# Mutational analysis of a minibinder against a Bacillaceae nuclear transport factor 2 family protein

Target, a nuclear transport factor 2 family protein from Bacillaceae: MSNLRVEHAKSWFHDVFGSGDLDRLDEIAIAEVKIETAGRHLVGKQEFIGFLEWYRSTFTDSQWELHDIITGDGKVVIRYTGTSIYAGGWLDLPAREEPVKETGVLIFAYNRDLISKVWCELSDLEVYSDLGGLAHMKNAES

Starting minibinder, 64 residues: MSKSKREQIRELRAKLENAEDELRPLVRSARLNRGQASPDEQRELRRLQRQAERYYRQIQRLLR

Structure prediction before any mutation:
């Protein structure tokens, strides 16, 4: 049970985000899957696929390192690092050649071992700053 | 002239952090909205960016 849930959470990163594998998405998540971050949400696979398509076209060649994988209370928690190439398309920030790094924690909840909800806490402001949105943050972190 | 440089820097860092805290949800919301922000959100984002840059420059002047 928890082993399958962990495998589904890993596939979220590697297969869904990493490869854009929508058939795998159908295997690992319910149709009404909800993605939540900072009080905002996407509800259902269609809204998520729309976001996923934008994400993959904007952050290309994504690679995912999964660090801590913690299970309990019917949930899986994954702390990760993502590395990608920013191709442009986020708040008019220009594309660049250097890789960009994202870090975060995703919390997965399940309905009969299918992902039903994902809470996302990630370094979006730090990525925005690294891409030139707030250049001083990159310099001030020393 | 009654405040030390250390006190001024501390106050400016708090203001910078507050501006960054207001920026985070706007940046995150745009990510969920396929990289886009409404005209009102864009204006607020630009205002907060300028504010944060001003506080940062003031801190750098005091650290010299």
């Amino acid at each position: 049970m928890s082993n399958l849930r962990v495998e589904h959470a890993k596939s979220w990163f590697h297969d869904v985000f990493g490869s854009g594998d929508l058939d795998r998405l159908d295997e690992i998540a319910i149709a009404e899957v909800k993605i939540e971050t900072a009080g905002r949400h996407l509800v259902g696979k269609q809204e998520f696929i729309g976001f996923l398509e934008w994400y993959r076209s904007t952050f290309t060649d994504s690679q995912w390192e999964l660090h801590d994988i913690i299970t309990g209370d019917g949930k899986v928690v994954i702390r990760y690092t993502g590395t990608s190439i920013y191709a442009g398309g986020w708040l008019d920030l220009p594309a660049r050649e250097e890789p960009v790094k994202e870090t975060g924690v995703l919390i997965f909840a399940y309905n009969r071992d299918l992902i039903s909800k994902v809470w996302c806490e990630l370094s979006d402001l730090e990525v925005y700053s690294d891409l030139g949105g707030l250049a001083h943050m990159k310099n001030a972190e020393s | 002239m009654s405040k030390s440089k250390r006190e001024q820097i501390r106050e400016l860092r708090a203001k910078l952090e507050n501006a960054e805290d207001e920026l985070r949800p706007l940046v995150r919301s745009a990510r969920l909205n396929r990289g886009q922000a409404s005209p009102d959100e864009q204006r607020e984002l630009r205002r907060l960016q300028r504010q944060a840059e001003r506080y940062y420059r003031q801190i750098q002047r005091l650290l010299r």

The site combines aromatic and aliphatic target residues (F51, W54, W90, L91, L125, Y128, L134) with acidic ones (E102, D124, E126) and loops around R40 and H136. The binder meets it with two helices and their connecting loop. All structures and binding changes described here are computational predictions, not experimental observations.

Mutations are always in the binder. Each mutant is built on, and compared with, the incumbent, meaning the best design so far.

## 1. V27A

V27A is predicted to be strongly deleterious. In the first helix, V27 rests against target W90, D124, L125 and Y128. With alanine, no reliable bound arrangement emerges. Removing two methyl groups probably leaves this largely hydrophobic patch underfilled.

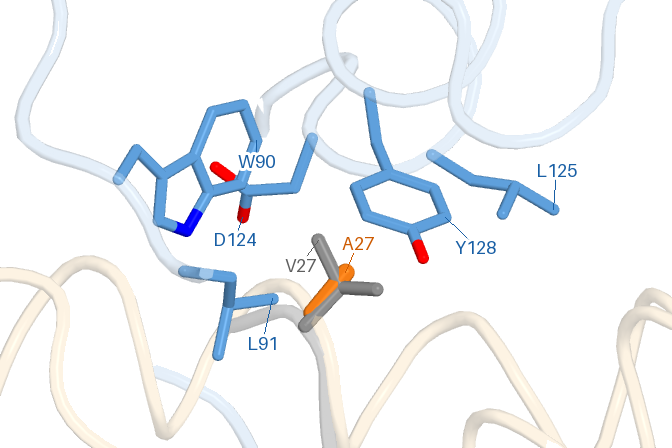
V27A beside target W90, L91, D124, L125 and Y128, with the old side chain gray, the new one orange and target residues blue. Dashes in these pictures mark polar contacts in a single prediction; only those that persist from model to model count as bonds in the text.

## 2. G35I

G35I is also predicted to be strongly deleterious. Loop residue G35 makes a backbone-to-backbone hydrogen bond with target L91, whereas the mutant cannot be placed confidently on the target. A branched side chain may obstruct this close approach or disfavor a loop conformation open to glycine.

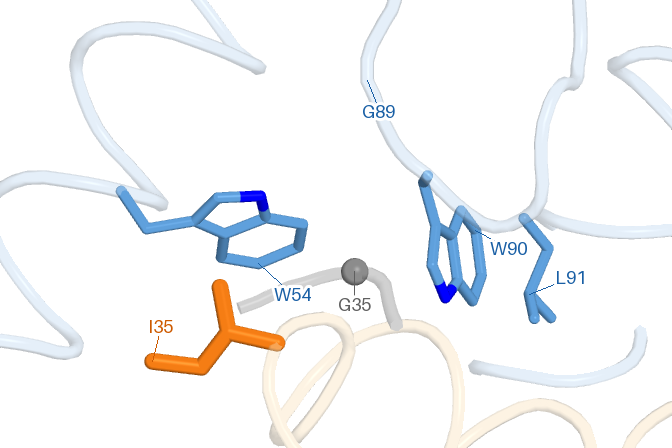
G35I, laid onto the earlier design's pose, near target W54, G89, W90 and L91.

## 3. Y56F

The predicted effect of Y56F is neutral. Both rings lie against target H136 from the second helix, suggesting that the tyrosine hydroxyl contributes little. The starting design remains the incumbent.

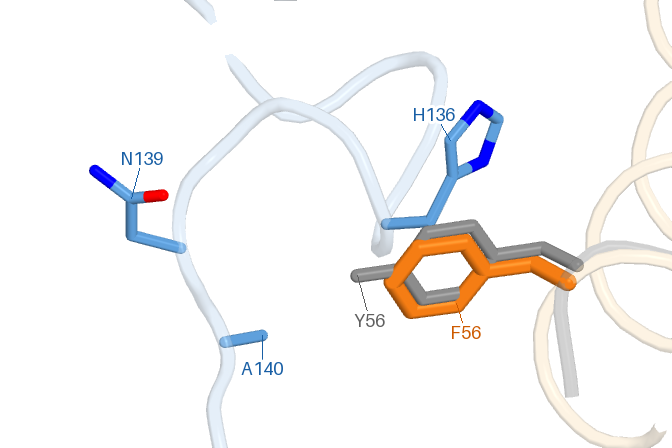
Y56F with target H136, N139 and A140.

## 4. P25V

P25V is predicted to be beneficial and is carried forward. Neither residue maintains contact with the target. Elsewhere, the backbone of binder V27 gains a hydrogen bond to target W90, while binder L45 loses its packing against target L91. Proline lacks a backbone NH and disturbs helices, so replacing it may let the first helix settle more favorably.

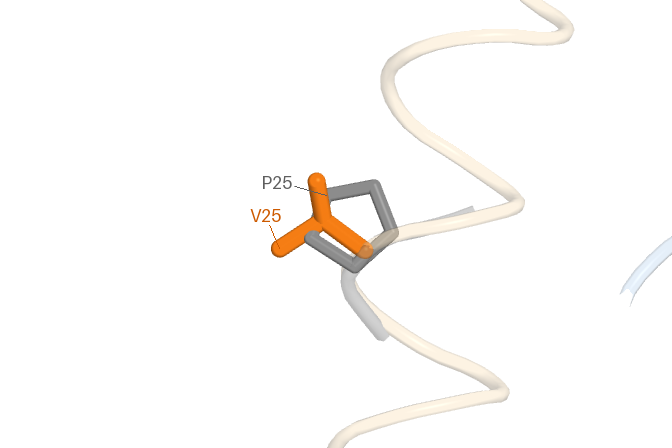
P25V, with no target residue close enough to be drawn.

## 5. L32M

L32M is predicted to be neutral and is not retained. At the end of the first helix, L32 nestles among target T37, R40, L42 and F51. Methionine keeps these neighbors and also reaches target I35. Either hydrophobic side chain appears to fill the space adequately.

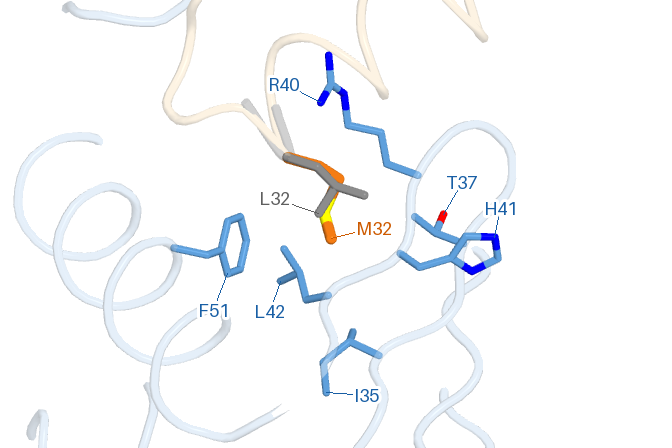
L32M among target I35, T37, R40, H41, L42 and F51.

## 6. E20Q, V27A, S29V and Y56H

Together, E20Q, V27A, S29V and Y56H are predicted to be strongly deleterious. A27 stays against target W90 and Y128 but loses L91 and L125. V29 only grazes target R40, to which serine was hydrogen-bonded. Q20 adds contacts with target H136 and M137, and H56 remains on H136. Binder R24 also loses its salt bridge to target D124, and binder L32 leaves target F51. Given mutant 1, V27A is a likely contributor, though the others may share responsibility.

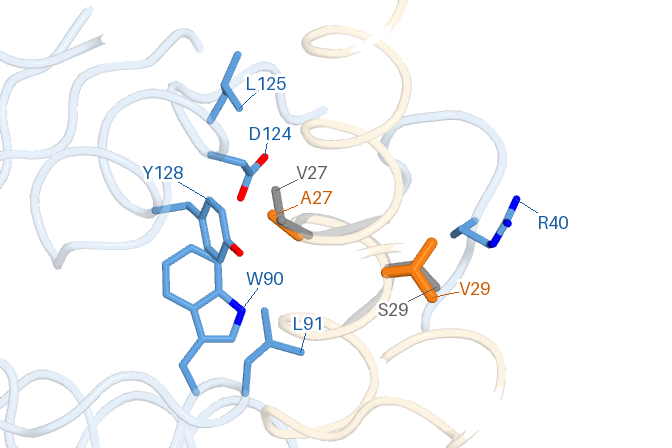
V27A and S29V with target R40, W90, L91, D124, L125 and Y128.

## 7. L23V and A52P

The pairing of L23V with A52P is predicted to be deleterious. V23 adds target L125 and Y128 to the existing L134 contact, and P52 meets target L134 and H136, where alanine only brushed H136. However, binder V27 loses target L125, and binder R28 loses its hydrogen bond to the target L122 backbone. Proline may distort the second helix, but the two mutations are not separated.

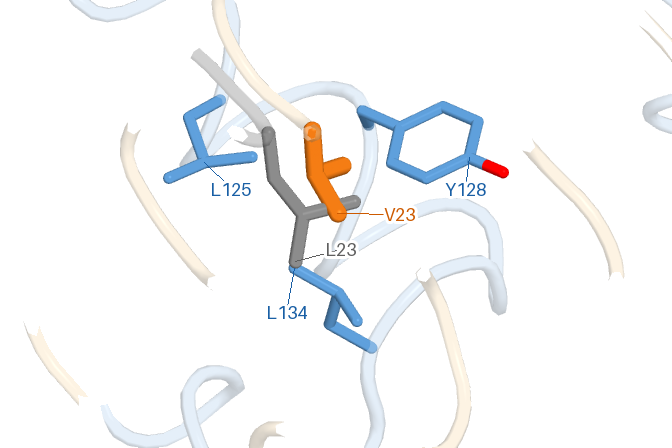
L23V with target L125, Y128 and L134.

## 8. L23M, R28H, Q36N and L45F

Combining L23M, R28H, Q36N and L45F is predicted to be strongly deleterious. H28 hydrogen-bonds to target T37 and D124 but gives up arginine's salt bridges to E121 and D124. M23 stays on target L134, N36 loses a marginal loop contact, and F45 leans on target Y128. Binder R31 gains a salt bridge to target D124 as binder R24 loses one, and binder Q49 no longer hydrogen-bonds to target Y128. This polar rearrangement may be costly, but no single mutation can be blamed.

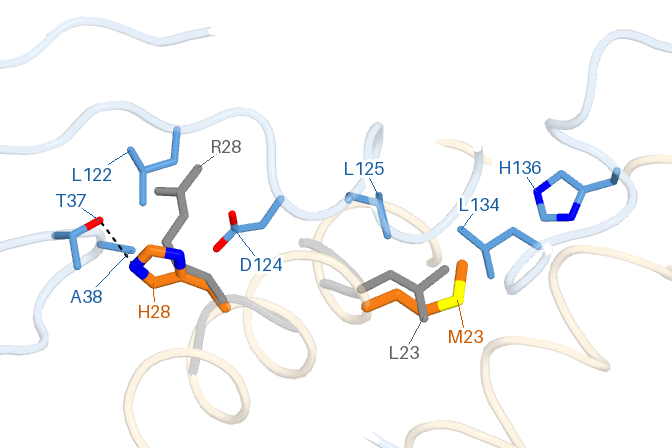
R28H and L23M with target T37, A38, L122, D124, L125, L134 and H136.

## 9. A52E

For A52E, the prediction is neutral. Glutamate extends from the second helix to rest on and hydrogen-bond with target H136, which alanine scarcely reaches. The new bond may only repay the cost of taking water away from the carboxylate. The incumbent keeps A52.

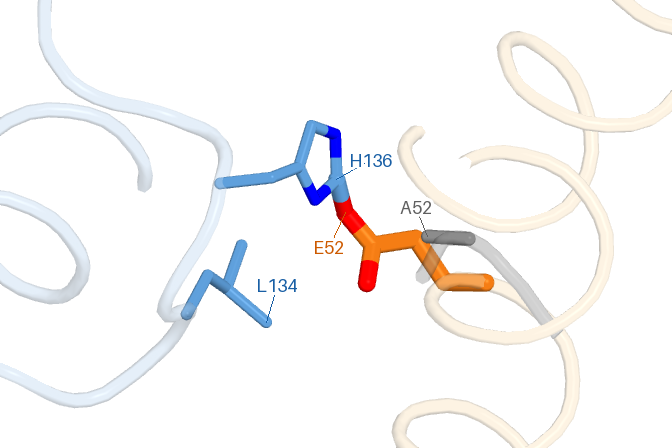
A52E with target L134 and H136.

## 10. L32Q and R34M

L32Q with R34M is predicted to be strongly deleterious. Q32 hydrogen-bonds to target T37 but withdraws from L42 and F51. In the loop, M34 keeps the backbone hydrogen bond to target W54 and exchanges G50 for F51 as a neighbor. The hydrogen bond from binder V27 to target W90 disappears. A polar amide plausibly suits the hydrophobic space at position 32 poorly, although R34M may also contribute.

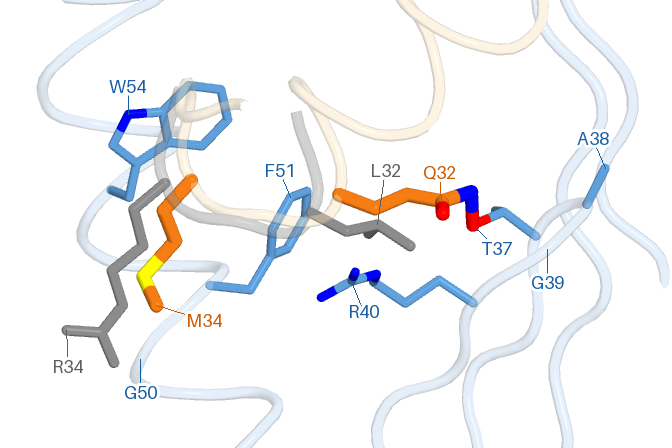
L32Q and R34M with target T37, R40, G50, F51 and W54.

## 11. E53Y

E53Y is predicted to be neutral and is set aside. Tyrosine covers target A135 and H136, which glutamate only skims from the second helix. Meanwhile, binder Q49 loses its hydrogen bond to target Y128, so the gain and loss may cancel.

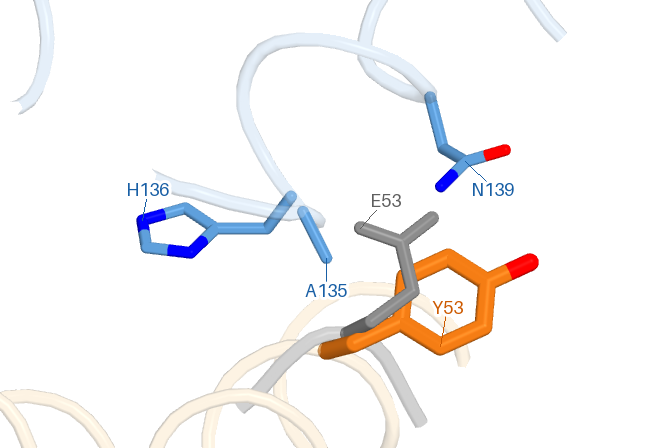
E53Y with target A135, H136 and N139.

## 12. R24F and Y56E

R24F and Y56E are jointly predicted to be deleterious. F24 keeps contact with target L125 but cannot form arginine's salt bridges to D124 and E126. E56 has little contact with target H136, and binder R28 loses its bonds to target E121 and L122. Both the missing positive charge and the missing ring are plausible causes.

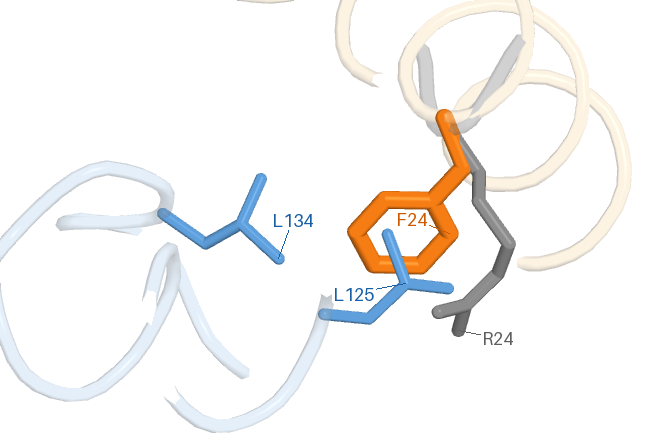
R24F with target L125 and L134, with the old binder laid onto the new pose.

## 13. Y56H

On its own, Y56H is predicted to be neutral, leaving the incumbent unchanged. Histidine lies against target H136 as tyrosine and phenylalanine do, so a flat ring seems sufficient. Y56H is therefore an unlikely main cause of the decline in mutant 6.

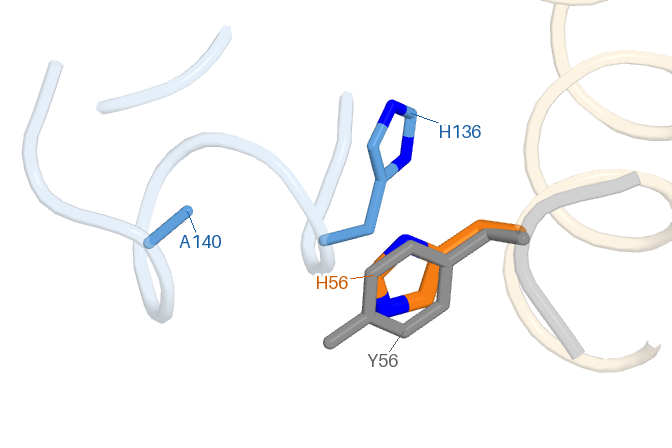
Y56H with target H136 and A140.

## 14. G35A and E53D

G35A plus E53D is predicted to be strongly deleterious. A35 presses against target W54 and W90, and the backbone hydrogen bond to L91 is lost. Binder V27 also loses its hydrogen bond to target W90, and binder L32 separates from target F51. D53, like glutamate, stays at the margin of target A135 and H136. Read alongside G35I, this suggests that even a methyl group at position 35 displaces the loop, although E53D is not excluded.

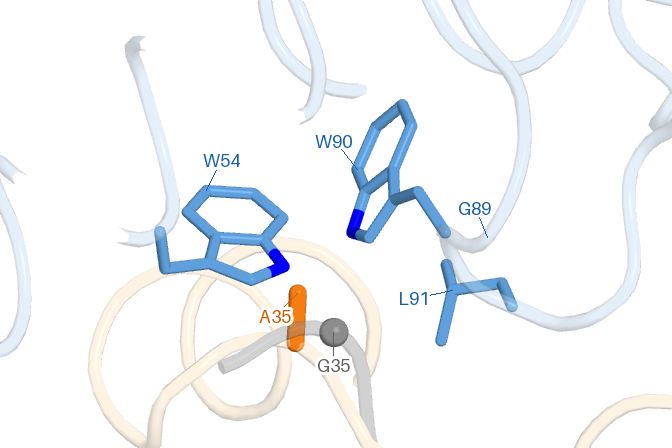
G35A with target W54, G89, W90 and L91.

## 15. Y56K

The predicted effect of Y56K is deleterious. Lysine abandons target H136 and only brushes L134. Since phenylalanine and histidine are tolerated, the likely explanation is that a flexible, charged chain cannot replace a ring against H136.

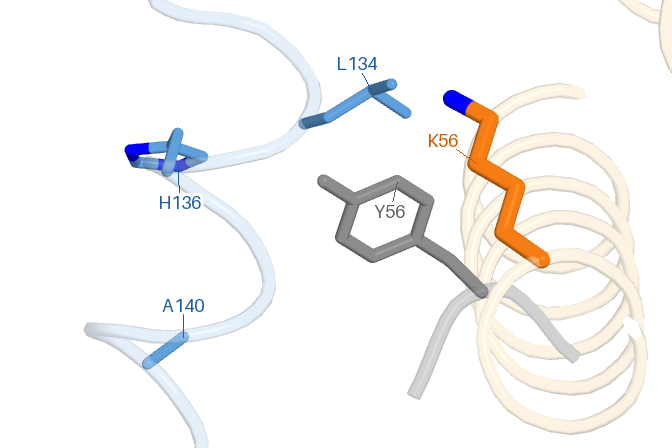
Y56K with target L134, H136 and A140.

## 16. S29N and A52E

S29N together with A52E is predicted to be beneficial, and both enter the incumbent. Serine already hydrogen-bonds to target R40, but asparagine bonds to its backbone and also lies against G39. E52 again hydrogen-bonds to target H136. Binder E41 gains a salt bridge to target R40, while binder R24 loses its bridge to target D124. Because A52E alone is neutral on the same incumbent, the gain probably comes from S29N, either independently or in concert with E52.

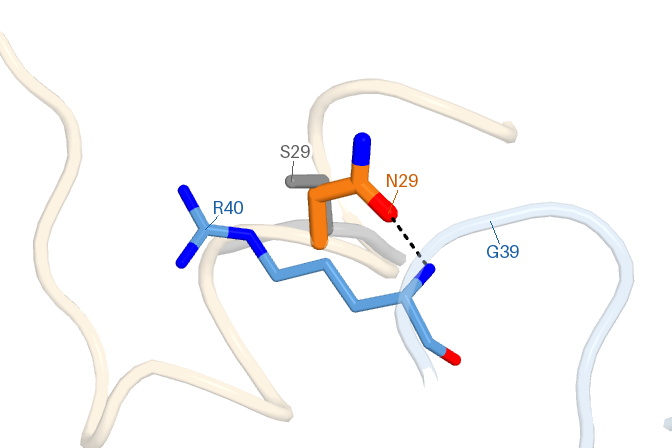
S29N with target G39 and R40.

## 17. V27Q and R28N

V27Q combined with R28N is predicted to be strongly deleterious. The mutant yields no dependable complex, so its contacts cannot be read. It puts a polar amide where valine meets target W90, L125 and Y128, and removes the charge that pairs with target E121 and D124. Either could matter, though V27A has already shown position 27 to be sensitive.

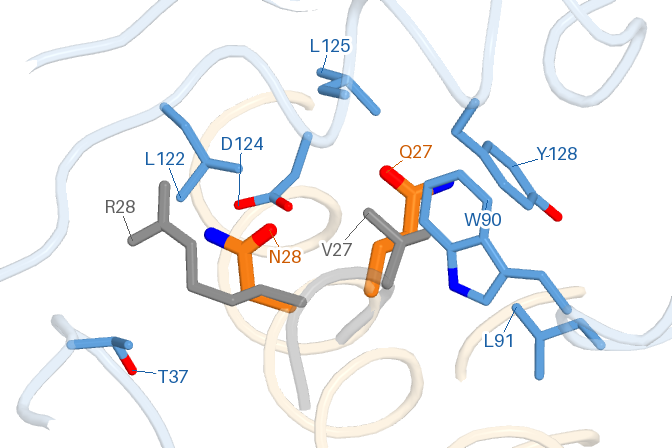
V27Q and R28N, laid onto the earlier design's pose, with target T37, W90, L91, L122, D124, L125 and Y128.

## 18. E20Y, L23V, R28N and L32M

The combination of E20Y, L23V, R28N and L32M is predicted to be beneficial, and all four are retained. Y20 lies against target L134 and M137, whereas glutamate met L125. V23 fits against target L125, Y128 and L134, where leucine made only glancing contact. N28 trades arginine's salt bridges for hydrogen bonds to target T37, D124 and the G39 backbone. M32 keeps leucine's neighbors, and binder R31 gains contact with target Y55 and D124 while losing F59.

Better hydrophobic coverage may explain the gain, but no mutation can be credited individually. The tolerance of L23V and R28N here makes A52P and V27Q the likelier liabilities in mutants 7 and 17.

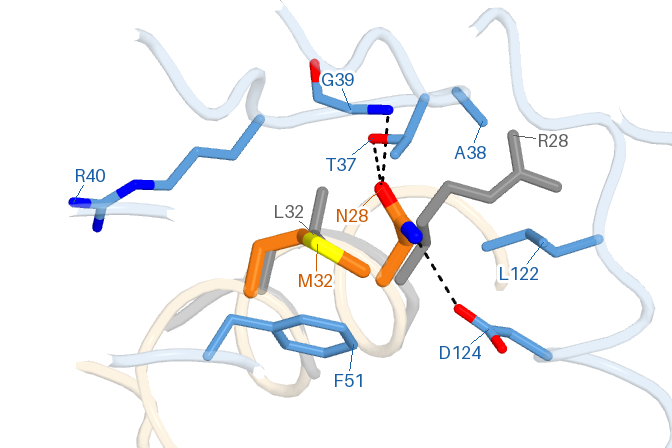
R28N and L32M with target T37, A38, G39, R40, F51, L122 and D124.

## Final design and target preferences

Mutant 18 is the best design overall: MSKSKREQIRELRAKLENAYDEVRVLVNNARMNRGQASPDEQRELRRLQRQEERYYRQIQRLLR

It carries E20Y, L23V, P25V, R28N, S29N, L32M and A52E. Its interface is modelled with confidence, and its predicted binding is far better than that of the starting design.

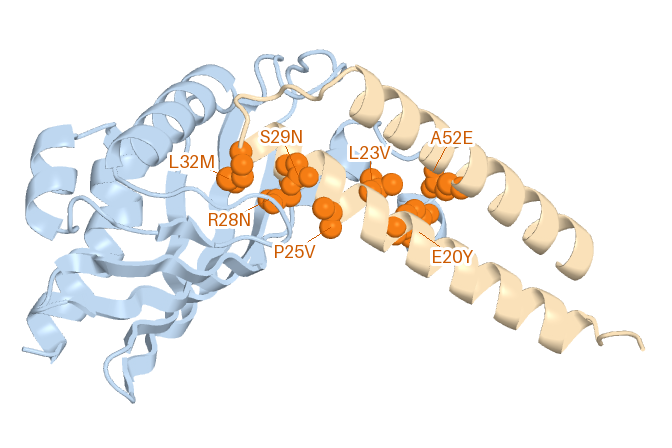
The final complex, with the target pale blue, the binder pale orange and side chains that differ from the start as orange spheres.

The predictions favor a hydrophobic first-helix face and a closely fitting loop. Binder V27 fills the patch at target W90, L91 and Y128, and G35 permits a backbone hydrogen bond to target L91. Position 32 suits leucine or methionine against target L42 and F51. Binder Y20 and V23 extend the coverage toward target L134 and M137, although their separate contributions are unknown.

Polar contacts surround this core. In the final design, binder R24 pairs with target E126, and binder R31 with target E102 and D124. Asparagines at 28 and 29 hydrogen-bond to the target loop from T37 to R40, so position 28 need not be charged. On the second helix, binder Q49 bonds to target Y128 and G133, and position 56 favors an aromatic ring against target H136. Added contact from 52 or 53 alone brings no predicted gain.

The predictions argue against shrinking V27, enlarging G35 or placing lysine at 56, and they favor valine over proline at 25. Evidence from combined mutations also cautions against glutamine at 27 or 32, proline at 52, and removing the positive charge at 24.